The target, a Cupin 2 conserved barrel domain-containing protein from Agaricomycetes: MASAQSTDRLPSARRVVTGHDQDGKSCVRHKDDLVLNEGPGFPGVWVCSAWSTSSVPTNDNNTDLEGLSRPVEGDFGIVMHNGTNLITTDLAPGATAMMHQTTSLDYNILVSGTLVLELTDGTEVTFSTPGDVIVQRGTNHAWKNPGPTWTRWASVLVSAKPVEAAL

The starting design, a 67-residue helical minibinder: MSPEARRIARLAEEYAAILKEMGMSPNELSFFREAINRQDTLEEAEELAEEFVEPYYPRYLRRKAAQ

In silico complex, binder last:
């Protein structure tokens, strides 16, 4: 499949992290553009971790900016063990993120473009309205972008207990 | 199973053992095995397997240094 990803990439999303200065006053502590990367086995799938926490509840409001750079080493480099990971994902036109599973509960919110969820029973659900919500409950799934433009969605992956046998 | 598919399956298991040692999770190992076994040739399978190894090597070195 000829890739269009380099010619029609979505604009970089901005990241702003607030916090407290040395006097305890609210301020902006960090701002930059998210830099997405393509992972092995997922051609056309580009991901950036914007902030990770290593626990829930997190103490990140009381520390420095560790959430910007924590190694995220759970499933596919996107699940933070015992914590959370906020990510942005871009999916190239015509691309598929092959069937995969993570030990997490994922809150997904569509930002733009068309996104198709495929489950192992062959069910497909199509999302095309910005703000559409997909709650991924540790299911084995694929993502497809059948459209001519890039798709973007934001996610928070919450570390979860493994799925037990189906009821 | 064809002889080529058998060679690919063996390569998948050999790399899976290495990747498991390097810290790849059970979910990732399952995905890895499927991705490799979908390849048409041993050459393609090996090229893809090496792509999976690359990001794990720095993790492995960090763990060894901490021991």
């Amino acid at each position: 499949m000829a890739s269009a990803q380099s010619t029609d990439r979505l604009p970089s999303a901005r990241r702003v992290v607030t916090g407290h200065d040395q006097d305890g006053k609210s301020c902006v502590r960090h701002k930059d553009d998210l830099v997405l990367n393509e992972g092995p086995g997922f051609p056309g799938v580009w991901v950036c971790s914007a902030w990770s926490t290593s626990s829930v509840p997190t103490n990140d409001n009381n520390t420095d900016l560790e959430g910007l750079s924590r190694p995220v080493e759970g499933d596919f480099g996107i699940v933070m063990h015992n914590g959370t990971n906020l990510i942005t994902t871009d999916l190239a036109p015509g691309a598929t993120a092959m069937m995969h599973q993570t030990t997490s509960l994922d809150y997904n919110i569509l930002v733009s473009g068309t996104l198709v969820l495929e489950l192992t029973d062959g069910t497909e659900v199509t999302f095309s309205t910005p703000g559409d919500v997909i709650v991924q409950r540790g299911t084995n799934h694929a993502w497809k972008n059948p459209g001519p433009t890039w798709t973007r969605w934001a996610s928070v992956l919450v570390s979860a207990k493994p799925v037990e046998a189906a009821l | 199973m064809s002889p080529e598919a058998r060679r690919i399956a063996r390569l998948a298991e050999e790399y899976a053992a290495i990747l498991k040692e390097m810290g790849m999770s059970p979910n990732e190992l399952s995905f890895f095995r499927e991705a490799i076994n979908r390849q048409d040739t041993l050459e393609e399978a090996e090229e893809l397997a090496e792509e999976f190894v690359e990001p794990y090597y720095p993790r492995y070195l960090r763990r060894k240094a901490a021991q």

The site lay on target loops spanning Glu38 to Phe42, Pro71 to Gly77, and Met98 to Thr103, which the binder faced mainly with helices 2 and 3. All structures and binding outcomes here were computed, not measured. Each round edited the parent sequence, meaning the best binder design so far.

Round 1 made Ser30Arg/Glu46Leu/Tyr57Leu, at positions in helices 2 and 3 with no lasting target contact. The binder was predicted to bind better and became the parent sequence. Arg30 hydrogen-bonded to target Gln101, while neither leucine engaged the target. Arginine's longer reach may explain the gain, although that edit was not tested alone.

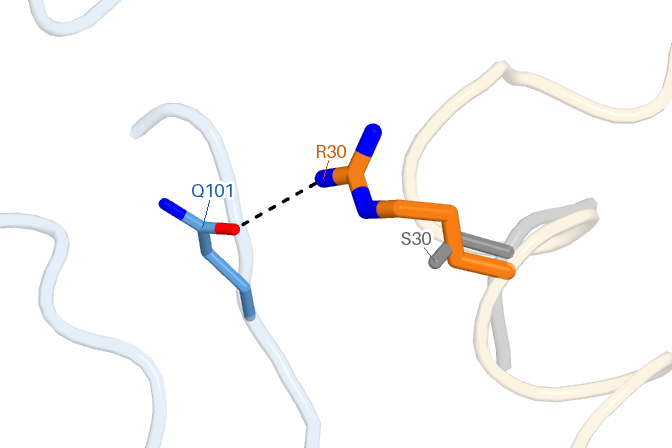
Ser30Arg beside target Gln101, with the old side chain gray, the new one orange and the target blue. In every panel, a dashed line is a polar contact in that particular model; a bond that most other predictions lack is treated as absent in the text.

Round 2 made Glu28Met in helix 2. The glutamate had rested against target Asp75 and Phe76 and hydrogen-bonded to the Phe76 backbone. Predicted binding fell sharply, and the variant had no reliable placement. The backbone bond, which methionine could not reproduce, probably outweighed any repulsion between glutamate and Asp75.

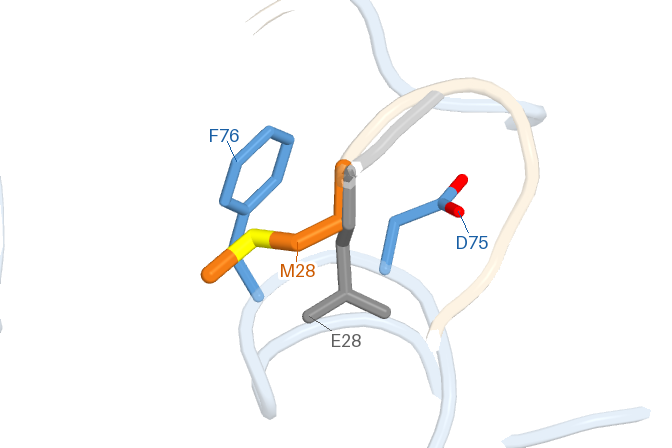
Glu28Met overlaid on the parent pose, with target Asp75 and Phe76.

Round 3 made Phe52Ile in helix 3, where the ring had lain against target Pro40 and Gly41. Modelled binding was greatly reduced, with no dependable bound structure. A shorter, beta-branched side chain may have failed to cover this stretch of loop.

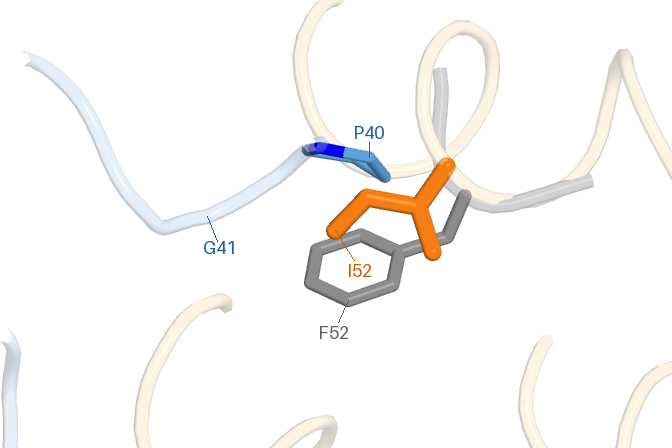
Phe52Ile overlaid on the parent pose, with target Pro40 and Gly41.

Round 4 replaced the same ring through Phe52Leu. The variant ranked far below the parent sequence in predicted binding, and its placement was also uncertain. Leucine lacks beta branching, so the shared problem was probably the loss of a flat aromatic face, which suits proline rings and exposed glycine backbone.

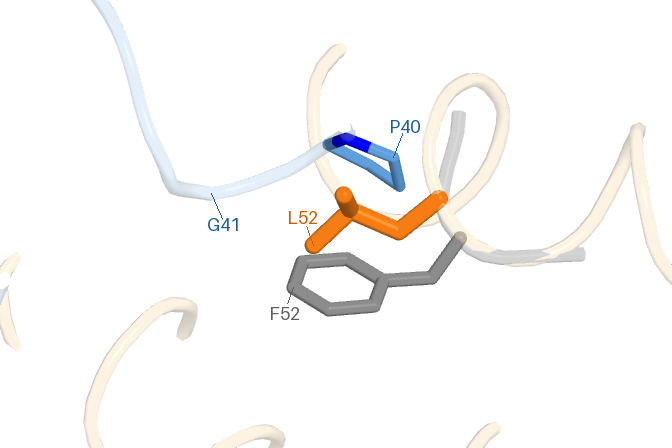
Phe52Leu overlaid on the parent pose, with target Pro40 and Gly41.

Round 5 made Pro55Tyr at a helix 3 position without steady target contact. The edit strengthened the predicted association and was carried forward. Tyr55 settled against target Pro40, although binder Arg59 lost a salt bridge to target Glu73. Both the added ring and the removal of a helix-straining proline could have helped.

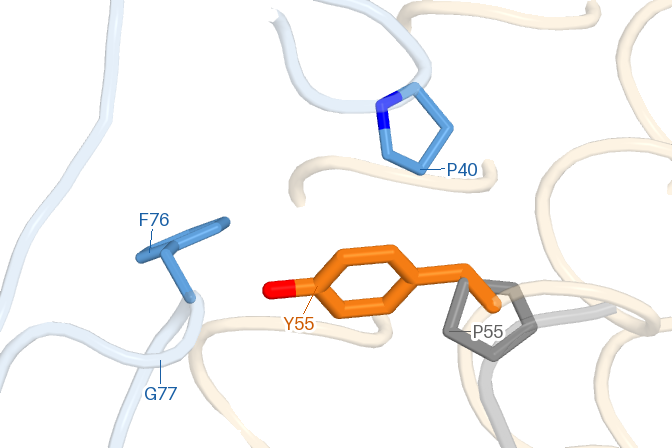
Pro55Tyr with target Pro40, Phe76 and Gly77.

Round 6 made Arg38Glu in helix 2, where arginine had leaned on target Met98. The binder was expected to bind about as well, and the edit was not kept. Glu38 only grazed Met98, but binder Ala35 now packed against it, perhaps compensating.

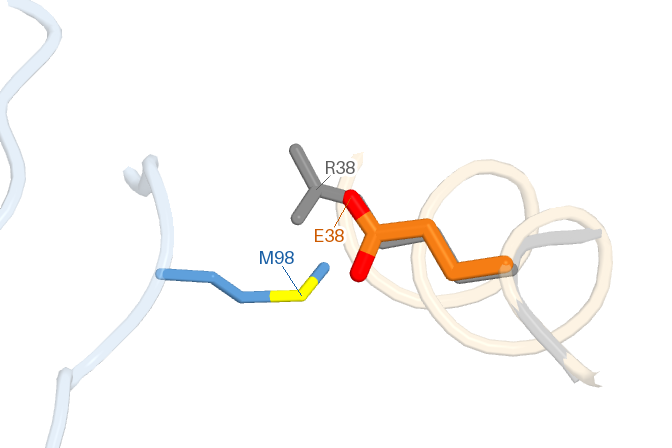
Arg38Glu with target Met98.

Round 7 made Leu48Ile/Arg62Lys in helix 3. Leu48 had brushed target Gly41, and Arg62 had formed a salt bridge with target Glu73. Predicted binding went down. Neither replacement held a contact, although binder Arg63 now touched Glu73. The lost salt bridge was a plausible cause, but the edits were not separated.

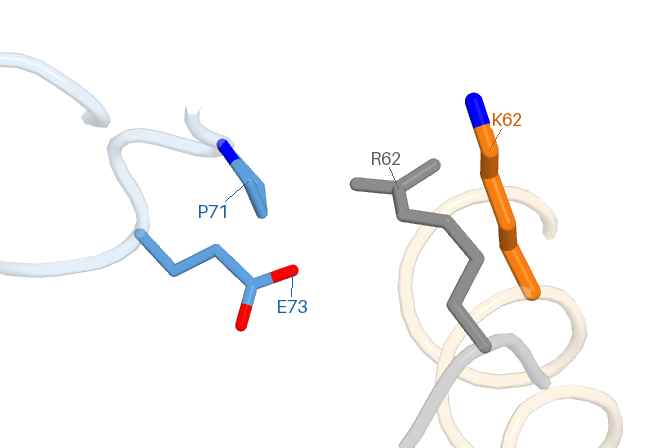
Arg62Lys with target Pro71 and Glu73.

Round 8 made Ala5Ser/Asn27Ser/Phe31Tyr. Ala5, in helix 1, had been off the interface. In helix 2, Asn27 had hydrogen-bonded to target Asp75, Thr103 and the Gln101 backbone, while Phe31 had nestled among target Gly41, Phe42, Phe76, Met98 and His100. Computed binding was much reduced. Ser27 kept only the backbone bond, whereas Tyr31 retained its packing, reached target Met99 and bonded to the Gly41 backbone. The thinner polar network was a likely cause, though burying a hydroxyl may also have been costly.

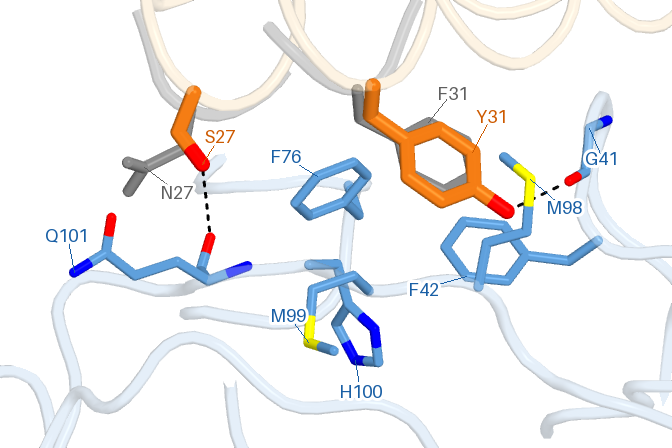
Asn27Ser/Phe31Tyr with target Gly41, Phe42, Phe76 and Met98 to Gln101.

Round 9 made Phe31Val/Tyr56Ile, changing that same phenylalanine and a helix 3 tyrosine that had skimmed target Phe76. The variant ranked alongside the parent sequence in predicted binding and was not adopted. Val31 kept the old neighbors except target Gly41, and Ile56 made no lasting contact. Binder Asn27 and Tyr55 now met Phe76, and Tyr55 bonded to the target Gly77 backbone, possibly offsetting the smaller side chain.

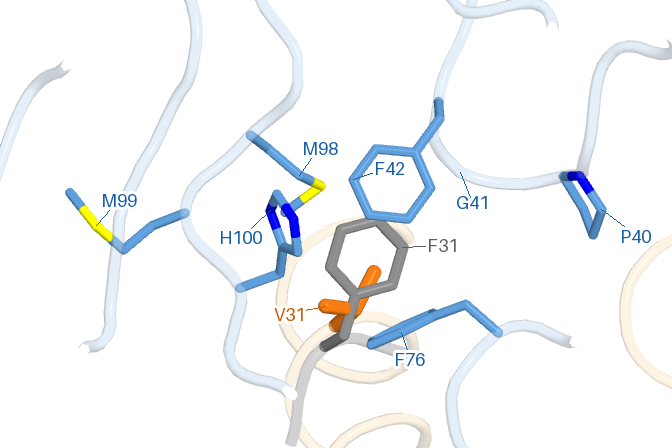
Phe31Val with target residues including Phe42, Phe76, Met98 and His100.

Round 10 made Arg59Lys in helix 3, where arginine had lain along target Glu73 and bonded to its backbone. The modelled association was essentially unaltered, so the parent sequence stayed. Lys59 only brushed target Val72, Glu73 and Gly77, suggesting that the arginine's bond contributed little.

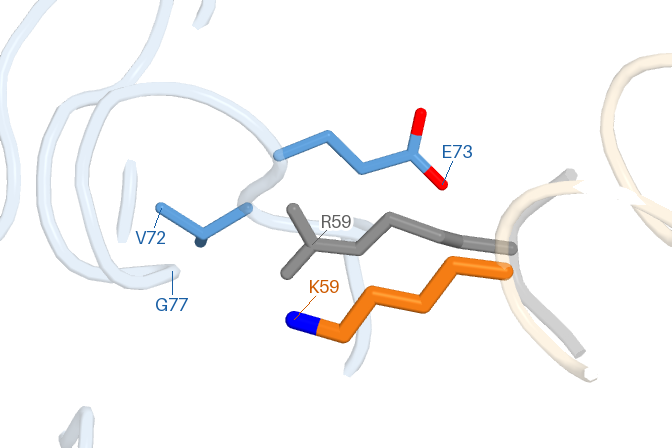
Arg59Lys with target Val72, Glu73 and Gly77.

Round 11 made Asn27Leu/Glu28Met/Glu51Ile. The first two residues had hydrogen-bonded to the target loops carrying Asp75 and Gln101, and Glu51 in helix 3 had grazed target Pro40. The binder was predicted to bind far worse, and no convincing complex emerged. Nonpolar side chains could not supply those bonds, though Glu28Met alone had already caused a large loss.

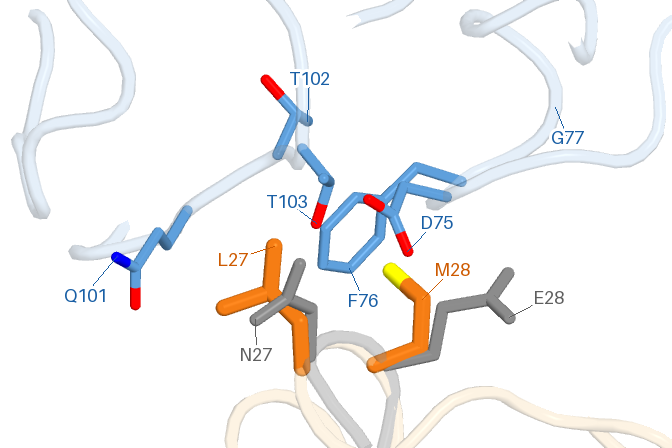
Asn27Leu/Glu28Met overlaid on the parent pose, with target Asp75 to Gly77 and Gln101 to Thr103.

Round 12 made Glu34Trp/Glu51Trp. Glu34 in helix 2 had rested on target Met98, while Glu51 had lightly touched target Pro40. Predicted binding dropped steeply, leaving no reliable contacts to examine. One or both bulky rings may have crowded the loops.

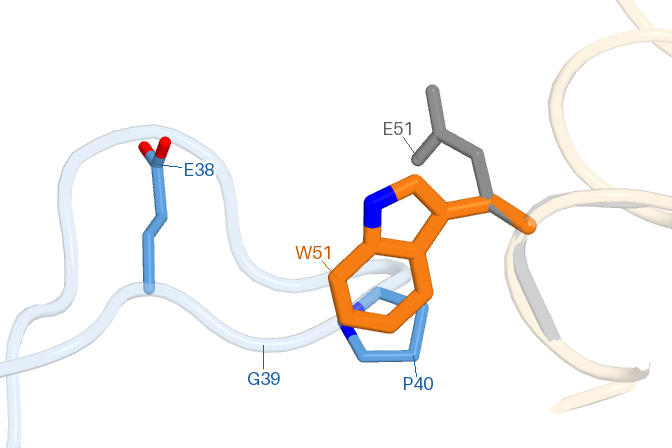
Glu51Trp overlaid on the parent pose, with target Glu38, Gly39 and Pro40.

Round 13 made Phe31Asp, replacing the ring that sat among target Phe42, Phe76, Met98 and His100. Modelled binding was severely reduced, and the binder could not be placed with confidence. This largely nonpolar pocket probably offered too little to repay stripping water from a carboxylate.

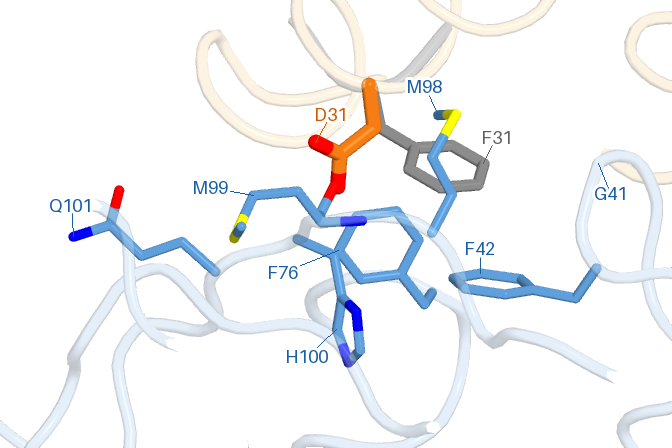
Phe31Asp overlaid on the parent pose, with target residues including Phe42, Phe76, Met98 and His100.

Round 14 made Gln39Glu/Glu43Asp, in a binder loop and helix 3 respectively, where neither residue had a steady target contact. The variant ranked above the parent sequence in predicted binding and replaced it. The new residues also stayed off the target, while binder Arg63 gained a hydrogen bond to the target Glu73 backbone. Contacts at the edited positions did not explain the gain.

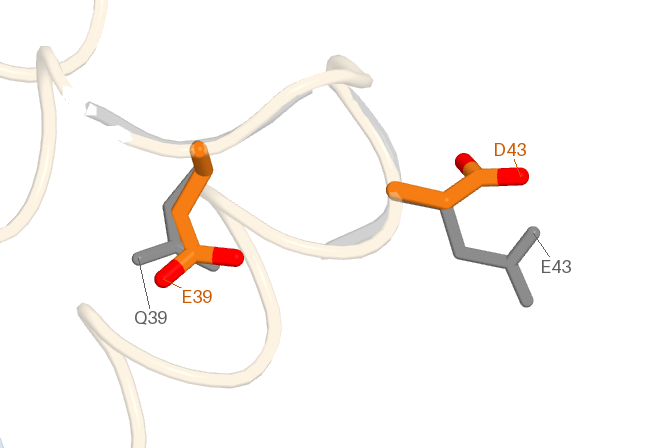
Gln39Glu/Glu43Asp, with no target residue near enough to draw.

Round 15 made Arg30His/Glu51Pro. Arg30 had bonded to target Gln101, and Glu51 had skimmed target Pro40. The pair greatly weakened the predicted association. His30 lost its contact, while Pro51 still brushed Pro40. Binder Asn27 also lost its Gln101 backbone bond, and binder Glu34 and Leu48 lost their packing. Histidine's shorter reach, a proline distorting helix 3, or both could have been responsible.

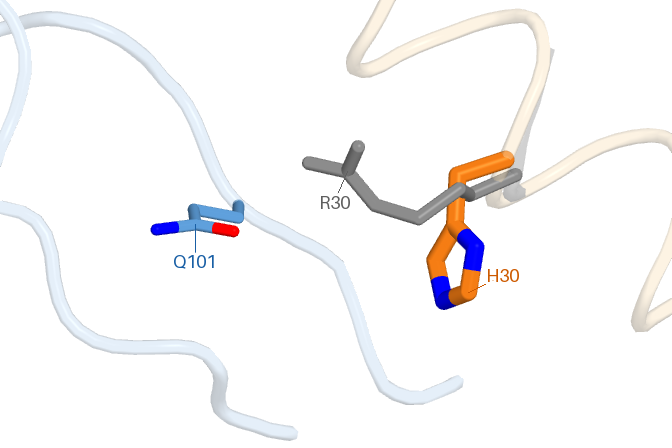
Arg30His with target Gln101.

Round 16 made Phe52Gln/Tyr55Phe, altering the rings that together covered target Gly39 to Gly41. The binder was expected to bind much worse and had no trustworthy placement. Losing the ring at position 52 fitted the earlier results there, leaving the role of the Tyr55 hydroxyl unresolved.

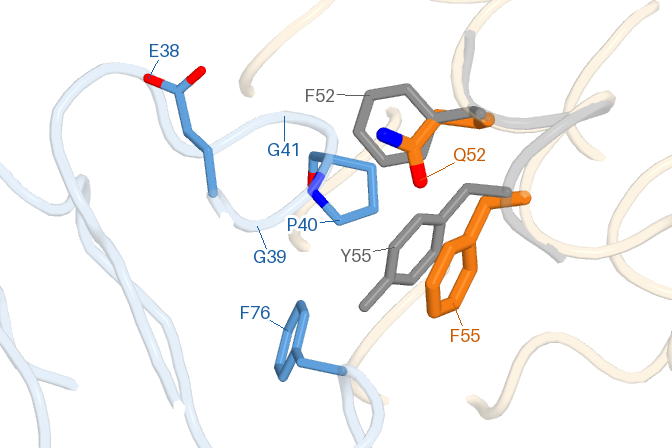
Phe52Gln/Tyr55Phe overlaid on the parent pose, with target Glu38 to Gly41 and Phe76.

Round 17 made Asn27His/Phe31Met. Asn27 had bridged target Asp75, Gln101 and Thr103, and Phe31 had filled the adjacent pocket. Computed binding went far down. His27 packed against both loops but kept only the Thr103 hydrogen bond, and Met31 lost target Gly41 and His100. Binder Leu48 lost its packing and Arg63 its backbone bond. Either poorer hydrogen bonding or a less well filled pocket could have accounted for the drop.

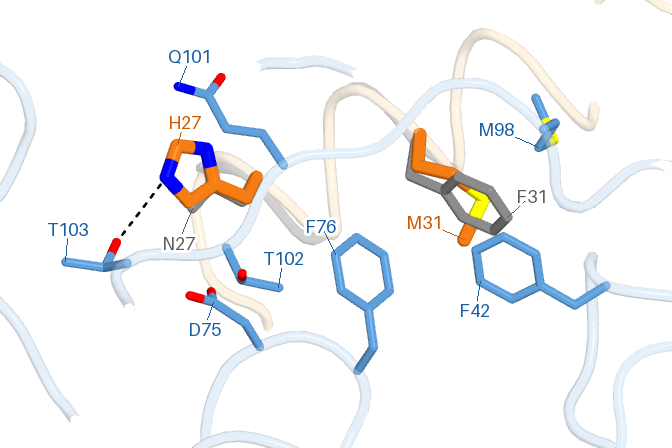
Asn27His/Phe31Met with target Phe42, Asp75, Phe76, Met98 and Gln101 to Thr103.

Round 18 made Arg10Glu in helix 1, off the interface. Predicted binding was about unchanged, and the edit was set aside. Glu10 made no steady contact either, probably explaining why the charge reversal mattered little.

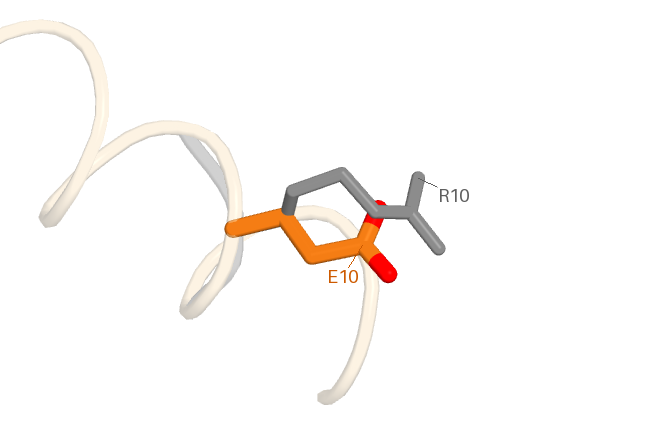
Arg10Glu, with no target residue near enough to draw.

Round 19 made Glu34Leu, where glutamate had lain against target Met98. The variant ranked below the parent sequence in predicted binding. Leu34 still touched Met98, but binder Leu48 lost its packing against target Pro40, and binder Arg63 lost its bond to the target Glu73 backbone. The local contact did not explain the decline, which may have reflected a shift in how the binder sat.

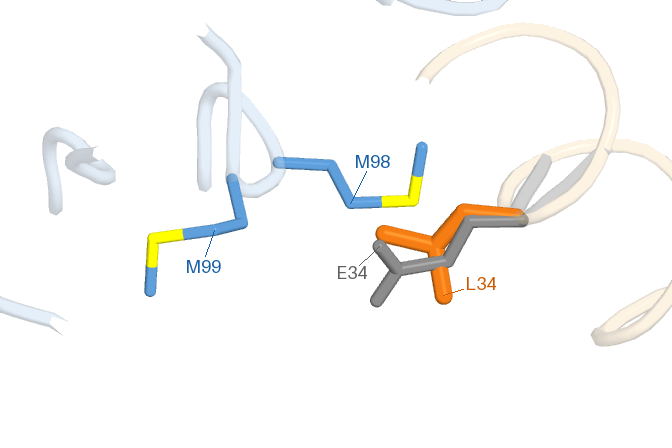
Glu34Leu with target Met98 and Met99.

The best design came from round 14 and carried Ser30Arg/Gln39Glu/Glu43Asp/Glu46Leu/Pro55Tyr/Tyr57Leu. It was predicted to bind far better than the start, with a confidently modelled interface.

The final sequence: MSPEARRIARLAEEYAAILKEMGMSPNELRFFREAINREDTLDEALELAEEFVEYYLPRYLRRKAAQ

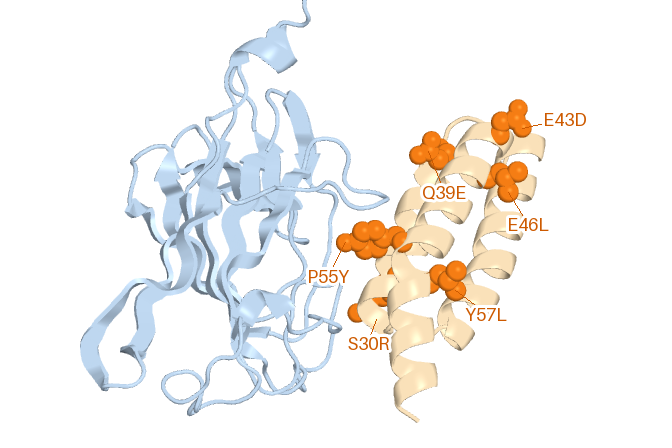
The final complex, with the target pale blue, the binder pale orange and side chains that differ from the start as orange spheres.

On binder helix 2, the predictions favored hydrogen-bonding side chains beside a hydrophobic one: Asn27 for target Asp75, Gln101 and Thr103, Glu28 for the target Phe76 backbone, and Arg30 for Gln101. Phe31 suited the target pocket around Phe42, Phe76 and Met98, though valine was tolerated alongside Tyr56Ile. At position 34, glutamate was preferred to leucine.

On helix 3, they favored aromatic Phe52 and Tyr55 over target Pro40, and probably Arg62 against target Glu73. Binder positions 10, 38 and 59 tolerated the substitutions tried. The predictions argued most clearly against removing the ring at 52, placing aspartate at 31 or putting methionine at 28. Combined edits also cautioned against replacing Asn27, adding tryptophans at 34 and 51, or introducing proline at 51.